# Mutational analysis of a minibinder designed against the Death-on-curing protein

Target, the Death-on-curing protein from Pseudomonadota: MPRDYLTVADVLGMHIVLMQRYGGAGGVRDPGALEAALFRPQTGYYADIIAEAAALLESLAINHPFVDGNKRIAFAAADVFLRINGWCLKRPSMVIHKEMLQLFETGTFDIAHIEPWLREFAMTQE

Starting design, a helical minibinder of 75 residues: SEEAEYNELIRDLIAMLVFKQLKKKGISKKKLKNLEKLKKKFKYYYSKGDLKGAKKYLDKFVKNVVKYDKELAAQ

Computed backbone of the complex, before any changes:
């Protein structure tokens, strides 16, 4: 089955919904940063979907493509990307989000730490 | 609850993406054109910074995607 990657249009729509629900300013700060973040998983560099999700999560959060809500869209986008490709995160979402924020607080929010962390609870939907 | 609200959000976001699957499943050209029109209106208002207008057309897009997906599954 070919991988179903998120497009710019997909993530723009998701971001609007997120800002409506969690608050924050709408709008794209850096369109090139958004395009780069969404392309990174598609480069063929990453060994599997978990590595691709880690790259997506890191890039959206770090590239800062939106005016506001970059961490929230990064988390939601990685979660949705996994789900539409037949995977899920087997851990309560609010726990995962809190753990993600702890990676930021400890200065370990990078793919070297994100990927093994996601592997602890990412699994196929069977 | 916060977990329930997040799960509901994710369900709605995935419904937005079901459109790609509907094209593969062969929805009618009329239904496809309607979804493309709504998507274009969403993009237009978002590009203008009109988040209220963008939200309006995103909601219409999602509602119709869910409707057409259910109709196709019933065939």
């Amino acid at each position: 089955m070919p991988r179903d990657y998120l497009t710019v249009a997909d993530v723009l729509g998701m971001h609007i919904v997120l800002m409506q629900r969690y608050g924050g300013a709408g709008g794209v700060r850096d369109p090139g940063a958004l395009e780069a973040a969404l392309f990174r998983p598609q480069t063929g560099y990453y060994a599997d979907i978990i590595a691709e999700a880690a790259a997506l999560l890191e890039s959206l959060a770090i590239n800062h493509p939106f005016v506001d809500g970059n961490k929230r869209i990064a988390f939601a986008a990685a979660d949705v990307f996994l789900r539409i490709n037949g995977w899920c995160l087997k851990r309560p979402s609010m726990v995962i989000h809190k753990e993600m924020l702890q990676l930021f607080e400890t200065g370990t929010f990078d793919i070297a730490h994100i990927e093994p962390w996601l592997r602890e609870f990412a699994m196929t939907q069977e | 609850s916060e977990e329930a609200e997040y799960n509901e959000l994710i369900r709605d976001l995935i419904a937005m993406l079901v459109f790609k699957q509907l094209k593969k499943k062969g929805i009618s050209k009329k239904k496809l054109k309607n979804l493309e029109k709504l998507k274009k209106k969403f993009k237009y208002y978002y590009s203008k910074g009109d988040l209220k207008g963008a939200k309006k057309y995103l909601d219409k897009f999602v509602k119709n995607v869910v409707k057409y997906d259910k109709e196709l599954a019933a065939q």

The binder's first helix lay across a helical face of the target, where Met14, Val17, Leu18, Ala76, Val80 and Ile84 formed a nonpolar surface bordered by Asp4, Asp10, Arg21, Asp79 and Arg83. All structures and outcomes described here came from computational prediction, and none was confirmed by experiment. Each variant was built on, and compared with, the best design up to that point, termed the parent.

## N7Y and L13A

For N7Y with L13A, the prediction was greatly reduced binding. Binder Leu13 had rested against target Met14, Val17 and Val80, whereas binder Asn7 only grazed target Arg83 and Ser93. Alanine probably left the nonpolar patch underfilled, but the variant could not be placed reliably, and either mutation may have been responsible.

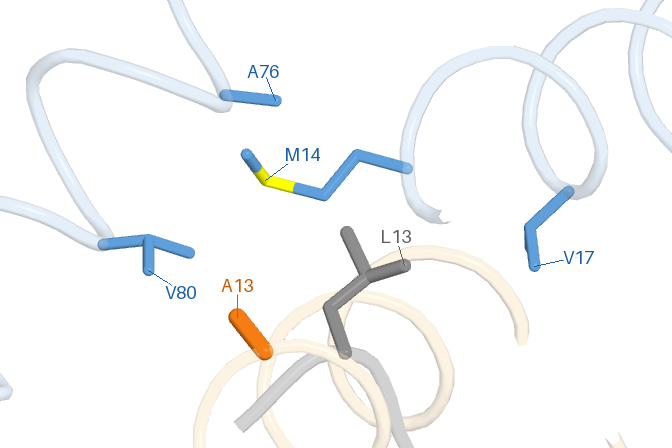
L13A beside target Met14, Val17, Ala76 and Val80, with the old side chain gray, the new one orange and target residues blue. Only one of the repeated predictions is pictured each time, with dashes for its possible hydrogen bonds; some don't hold up in repeat predictions, and the text doesn't count them.

## Q21R and D69R

Q21R with D69R was likely an improvement, and both were carried forward. In the binder's first helix, Gln21 had hydrogen-bonded to target Asp4; arginine lay against the same residue and formed a salt bridge. Position 69, in the third helix, made no lasting contact before or after. The new charge pairing was a plausible explanation, although it was not tested alone.

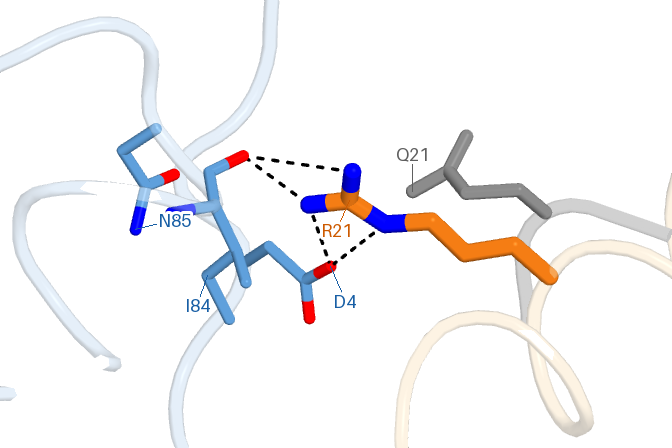
Q21R beside target Asp4, Ile84 and Asn85.

## Y6A and R21L

Y6A with R21L seemed to hurt predicted binding severely, leaving no dependable model of the complex. Binder Tyr6 had set its ring against target Phe75, Ser93 and Met94 and hydrogen-bonded to Asp79, while binder Arg21 had paired with target Asp4. Neither replacement could supply those polar interactions, and the two losses could not be separated.

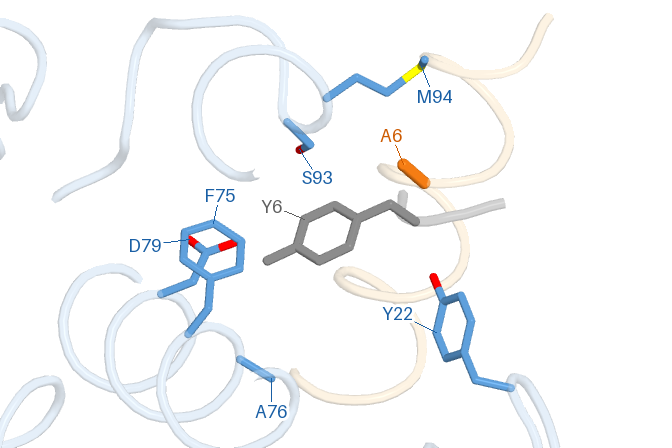
Y6A beside target Tyr22, Phe75, Ala76, Asp79, Ser93 and Met94.

## Y46M

The computed consequence of Y46M was strengthened binding, and the variant became the parent. Tyr46, in the binder's second helix, had touched target Gln20, but methionine made no persistent contact. The gain belonged to this mutation, yet the contacts did not explain it.

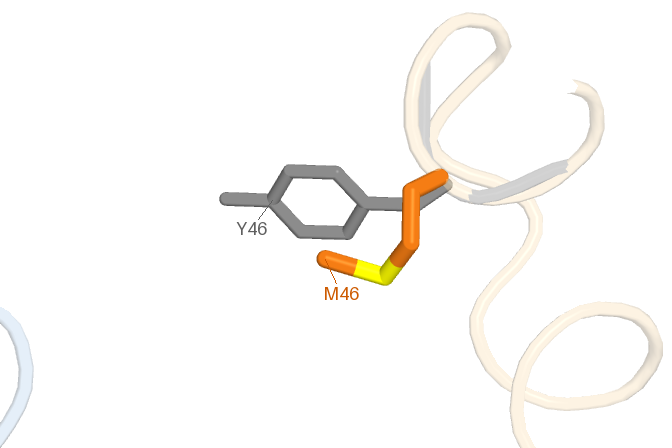
Y46M, with the old binder superimposed on the new pose and no target residue near enough to draw.

## L9M and R21Y

Next to the parent, the variant with L9M and R21Y was predicted to bind far worse. At binder position 9, methionine kept leucine's contacts with target Arg21 and Tyr22 and added Leu18. The binder's own Arg21 had formed salt bridges with target Asp4 and Asp10 and a hydrogen bond to the Tyr5 backbone, all of which tyrosine lost. Removing a positive charge from this acidic patch was the more probable cause.

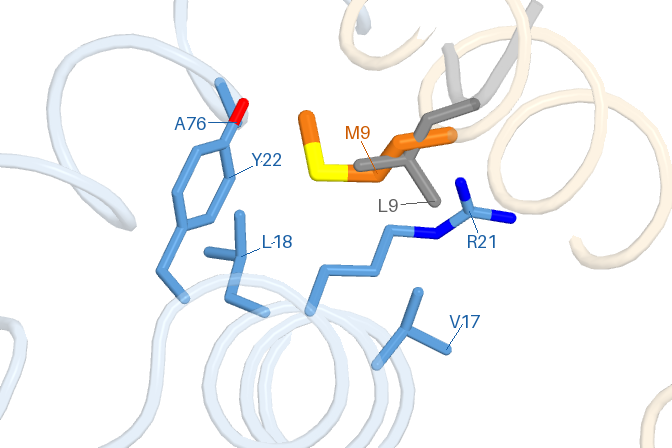
L9M beside target Val17, Leu18, Arg21, Tyr22 and Ala76.

## I10W and L13F

With I10W and L13F, the binder was expected to engage the target less readily. Binder Trp10 kept isoleucine's contacts with target Ala76 and Val80, lost Arg83, and reached Met14, Val17 and Leu18. Binder Phe13 kept target Met14 but exchanged Val17 for Asp10 and Val80. Broader contact thus brought no benefit, perhaps because two large rings crowded the same surface.

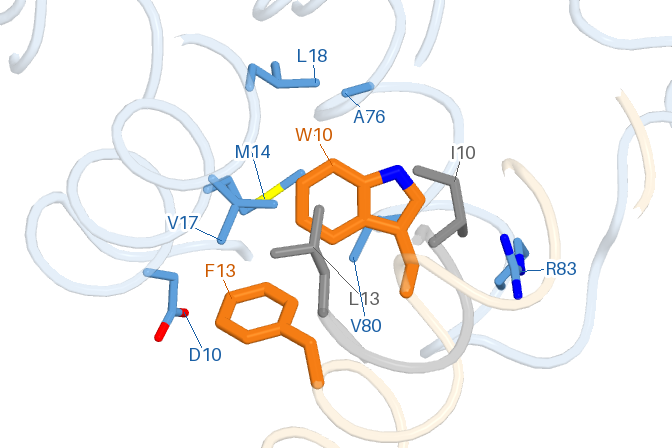
I10W and L13F beside target Asp10, Met14, Val17, Leu18, Ala76, Val80 and Arg83.

## L13I and R21Y

For L13I with R21Y, the prediction was sharply reduced binding. Isoleucine, which branches closer to the backbone than leucine, kept binder position 13 against target Met14 but lost Val17. Binder Tyr21 again gave up the bonds to target Asp4, Asp10 and Tyr5. That recurring loss cast suspicion on R21Y, without clearing L13I.

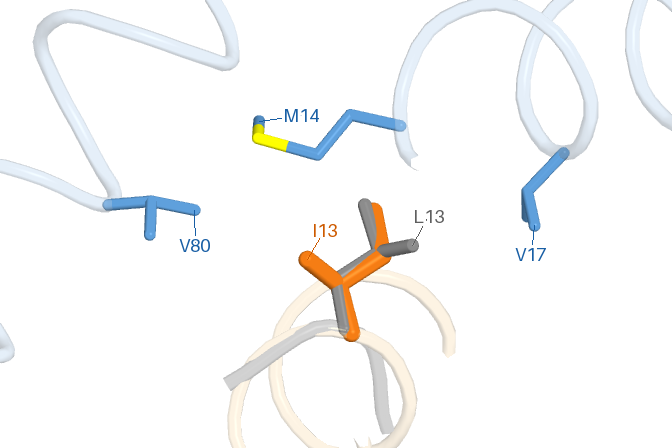
L13I beside target Met14, Val17 and Val80.

## N7D and I10Q

N7D with I10Q was likely a major setback, and no reliable binding arrangement emerged. Binder Asn7 had hydrogen-bonded to target Ser93, and binder Ile10 had nestled against target Ala76, Val80 and Arg83. A polar glutamine may have suited that largely nonpolar seat poorly, and the new aspartate may have been repelled by target Asp79.

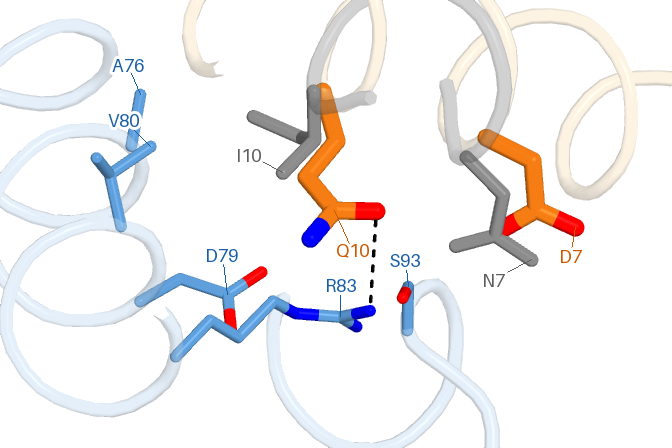
I10Q and N7D beside target Ala76, Asp79, Val80, Arg83 and Ser93.

## D12E and L13Y

D12E with L13Y seemed to help predicted binding, and both were retained. Neither acidic residue at binder position 12 held a contact. Where binder Leu13 had touched target Met14 and Val17, tyrosine lay against Met14 and Val80 and hydrogen-bonded to the Asp10 backbone. Binder Glu3 and Asn7 also gained hydrogen bonds to target Ser93 and Arg83, respectively. The hydroxyl may have offered an anchor that phenylalanine lacked, though the two rings were tested alongside different mutations.

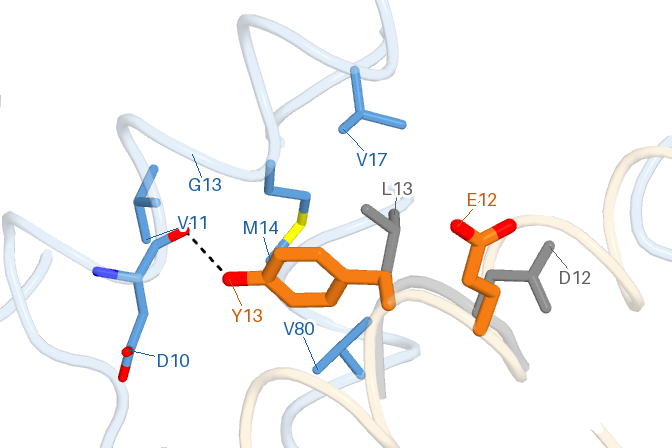
L13Y and D12E beside target Asp10, Val11, Gly13, Met14, Val17 and Val80.

## E8K and K25W

The computed consequence of E8K with K25W was much weaker binding. Binder position 8 held no contact as either residue, and Trp25 merely brushed target Asp4, which Lys25 had not engaged. Binder Tyr13 moved from target Val80 toward Gly13. These small shifts did not account for so large a decline.

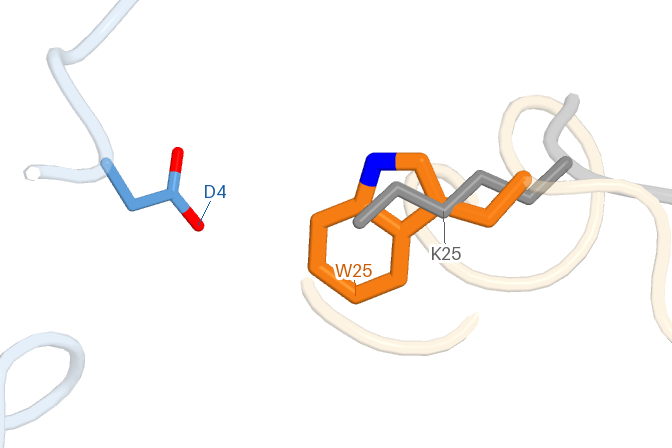
K25W beside target Asp4.

## E2P and R21Y

Next to the parent, the variant with E2P and R21Y was predicted to bind far worse. Proline abandoned the contact between binder Glu2 and target Met94, and binder Tyr21 again failed to engage target Asp4, Asp10 or Tyr5. R21Y had now accompanied a steep decline with three different partners, which strongly suggested that the arginine mattered.

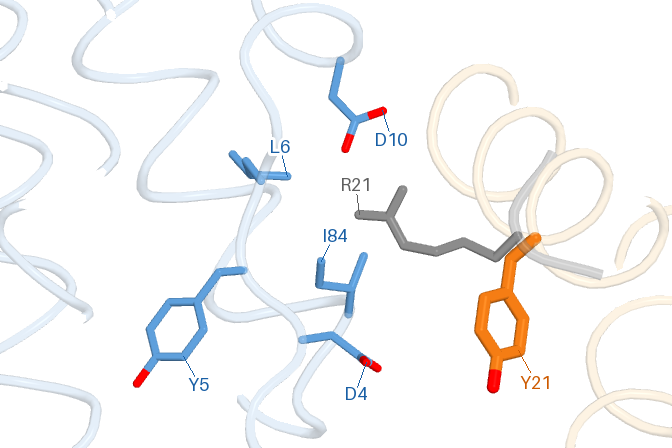
R21Y beside target Asp4, Tyr5, Leu6, Asp10 and Ile84.

## Y6M and L17K

With Y6M and L17K, the binder was expected to engage the target far less readily, and its placement became uncertain. Methionine lacked the ring that binder Tyr6 had laid on target Phe75 and Ser93, and the hydroxyl it had offered Asp79. Binder Leu17 had touched target Asp10 and Ile84; lysine could in principle pair with the former but would suit the latter poorly. Either change could have been the cause.

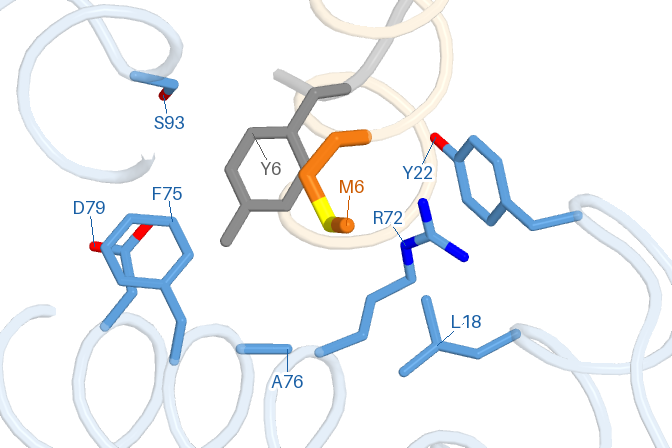
Y6M beside target Leu18, Tyr22, Arg72, Phe75, Ala76, Asp79 and Ser93.

## E8K

For E8K alone, the prediction was reduced binding. Neither side chain held a target contact, so the contacts offered no explanation, although longer-range repulsion from target Arg21 was possible. The decline was milder than with K25W included, suggesting that E8K explained only part of that earlier loss.

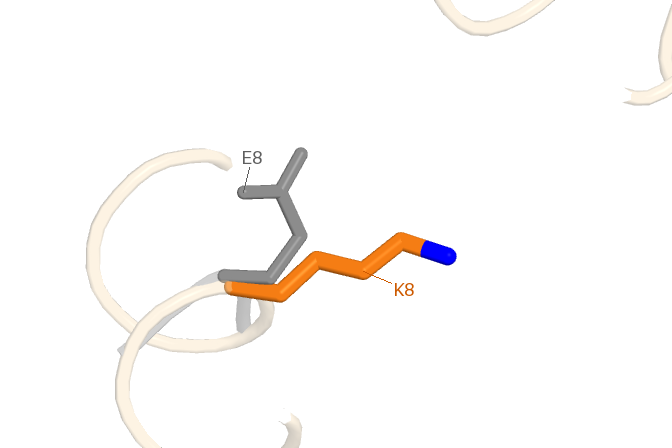
E8K, with no target residue near enough to draw.

## R11I and A73L

R11I with A73L was likely an improvement, and the pair entered the parent. Binder position 11 made no lasting contact either way. In the third helix, Ala73 had scarcely reached target Met1, whereas the longer leucine rested on Met1 and Pro2, plausibly adding nonpolar packing. Binder Glu8 also gained a salt bridge with target Arg21, while the hydrogen bonds recently gained by binder Glu3 and Asn7 disappeared. Neither mutation could be credited alone.

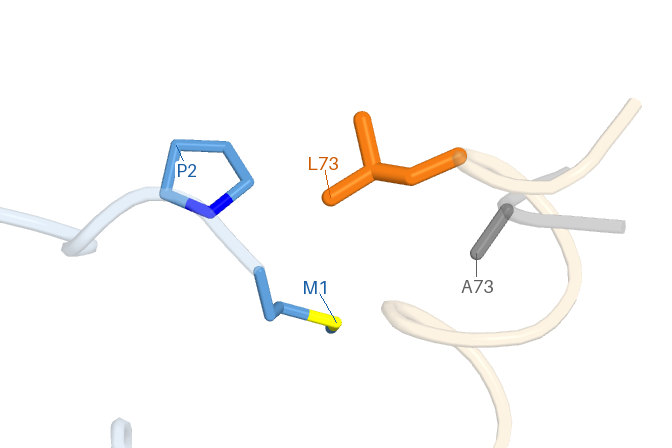
A73L beside target Met1 and Pro2.

## E8K with Ile11 and Leu73 present

In this parent, E8K seemed to hurt predicted binding severely. Binder Glu8 had been paired with target Arg21, and lysine broke that salt bridge while bringing like charges near each other. Binder Val62 and Val66 also lost contact with target Arg83 and Ile84. The greater penalty was consistent with there now being a direct bridge to lose.

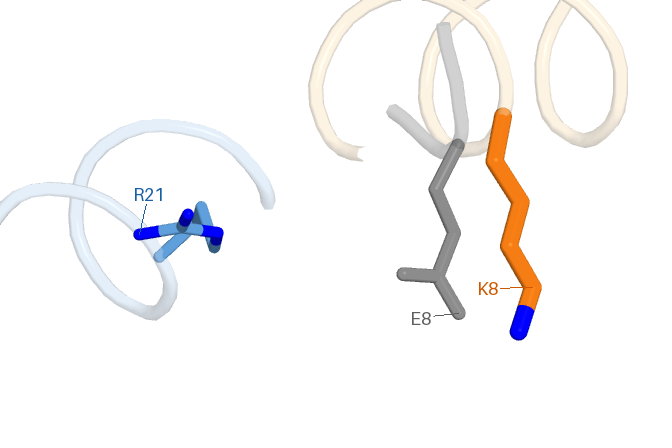
E8K beside target Arg21.

## K70Q

The computed consequence of K70Q was essentially preserved binding, and the parent was left unchanged. Lysine and glutamine at this third-helix position both lay against target Met1, suggesting that the contact did not require a charge.

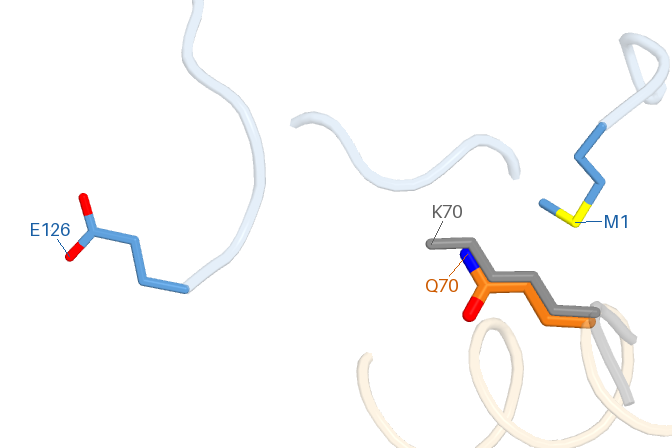
K70Q beside target Met1 and Glu126.

## K25W and L72A

Next to the parent, the variant with K25W and L72A was predicted to bind better, and both were kept. Binder Lys25 had held no contact, but tryptophan hydrogen-bonded to target Asp4 and lay against Asp4 and Ile84, while binder Arg69 gave up its salt bridge with Asp4. Binder position 72 stayed out of contact. An indole suits such a mixed polar and nonpolar edge, but it had hardly engaged there when paired with E8K in an earlier parent, so any benefit probably depended on context.

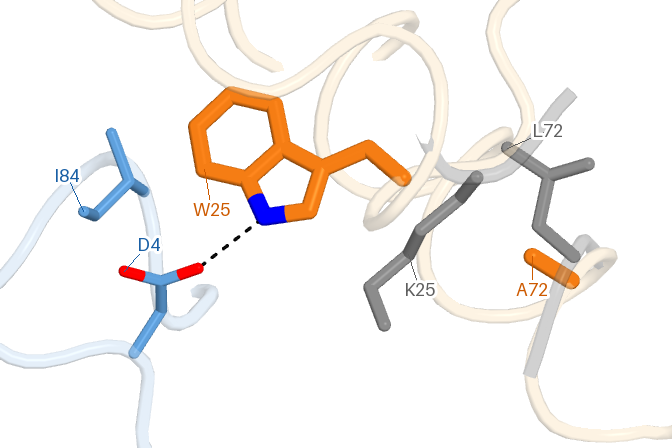
K25W and L72A beside target Asp4 and Ile84, with the old binder superimposed on the new pose.

## The final design

The best design carried R11I, D12E, L13Y, Q21R, K25W, Y46M, D69R, L72A and A73L. It was predicted to bind far better than the starting design, and its interface was modelled with confidence.

Final sequence: SEEAEYNELIIEYIAMLVFKRLKKWGISKKKLKNLEKLKKKFKYYMSKGDLKGAKKYLDKFVKNVVKYRKEALAQ

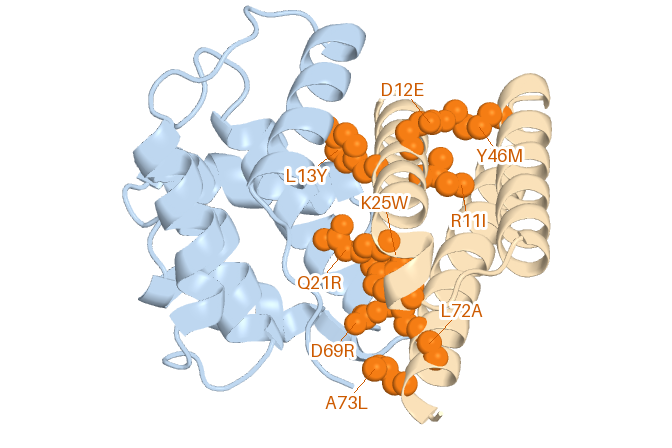
The final complex, with the target pale blue, the binder pale orange and side chains that differ from the start shown as orange spheres.

## What the predictions favored at this site

The predictions favored a first helix with a nonpolar center and polar anchors around it. Binder Tyr6 combined ring packing on target Phe75 with a hydrogen bond to Asp79. Binder Ile10, Ile14 and Leu17 supplied aliphatic side chains along target Val80, Arg83, Ile84 and Leu6. Binder Tyr13 covered target Met14, Val17, Ala76 and Val80, its hydrogen bond now going to the Met14 backbone.

Complementary charge was favored on both flanks: arginine at binder position 21, supported by Lys20 and Lys24, for target Asp4 and Asp10, and glutamate at binder position 8 for target Arg21. At the periphery, binder Trp25 lay on target Asp4 and Ile84, Leu73 covered Met1 and Pro2, and Arg69 hydrogen-bonded to Asn85 and the Pro2 and Ile84 backbones. Binder position 70 accepted lysine or glutamine, and methionine was preferred to tyrosine at 46 for reasons that remained unclear.

The predictions most clearly disfavored lysine at binder position 8 and, across several pairings, the loss of arginine at 21. On the weaker evidence of double mutants, they also argued against replacing Tyr6, shrinking position 13 to alanine, placing polar side chains at 10 or 17, and installing large rings at 10 and 13 together.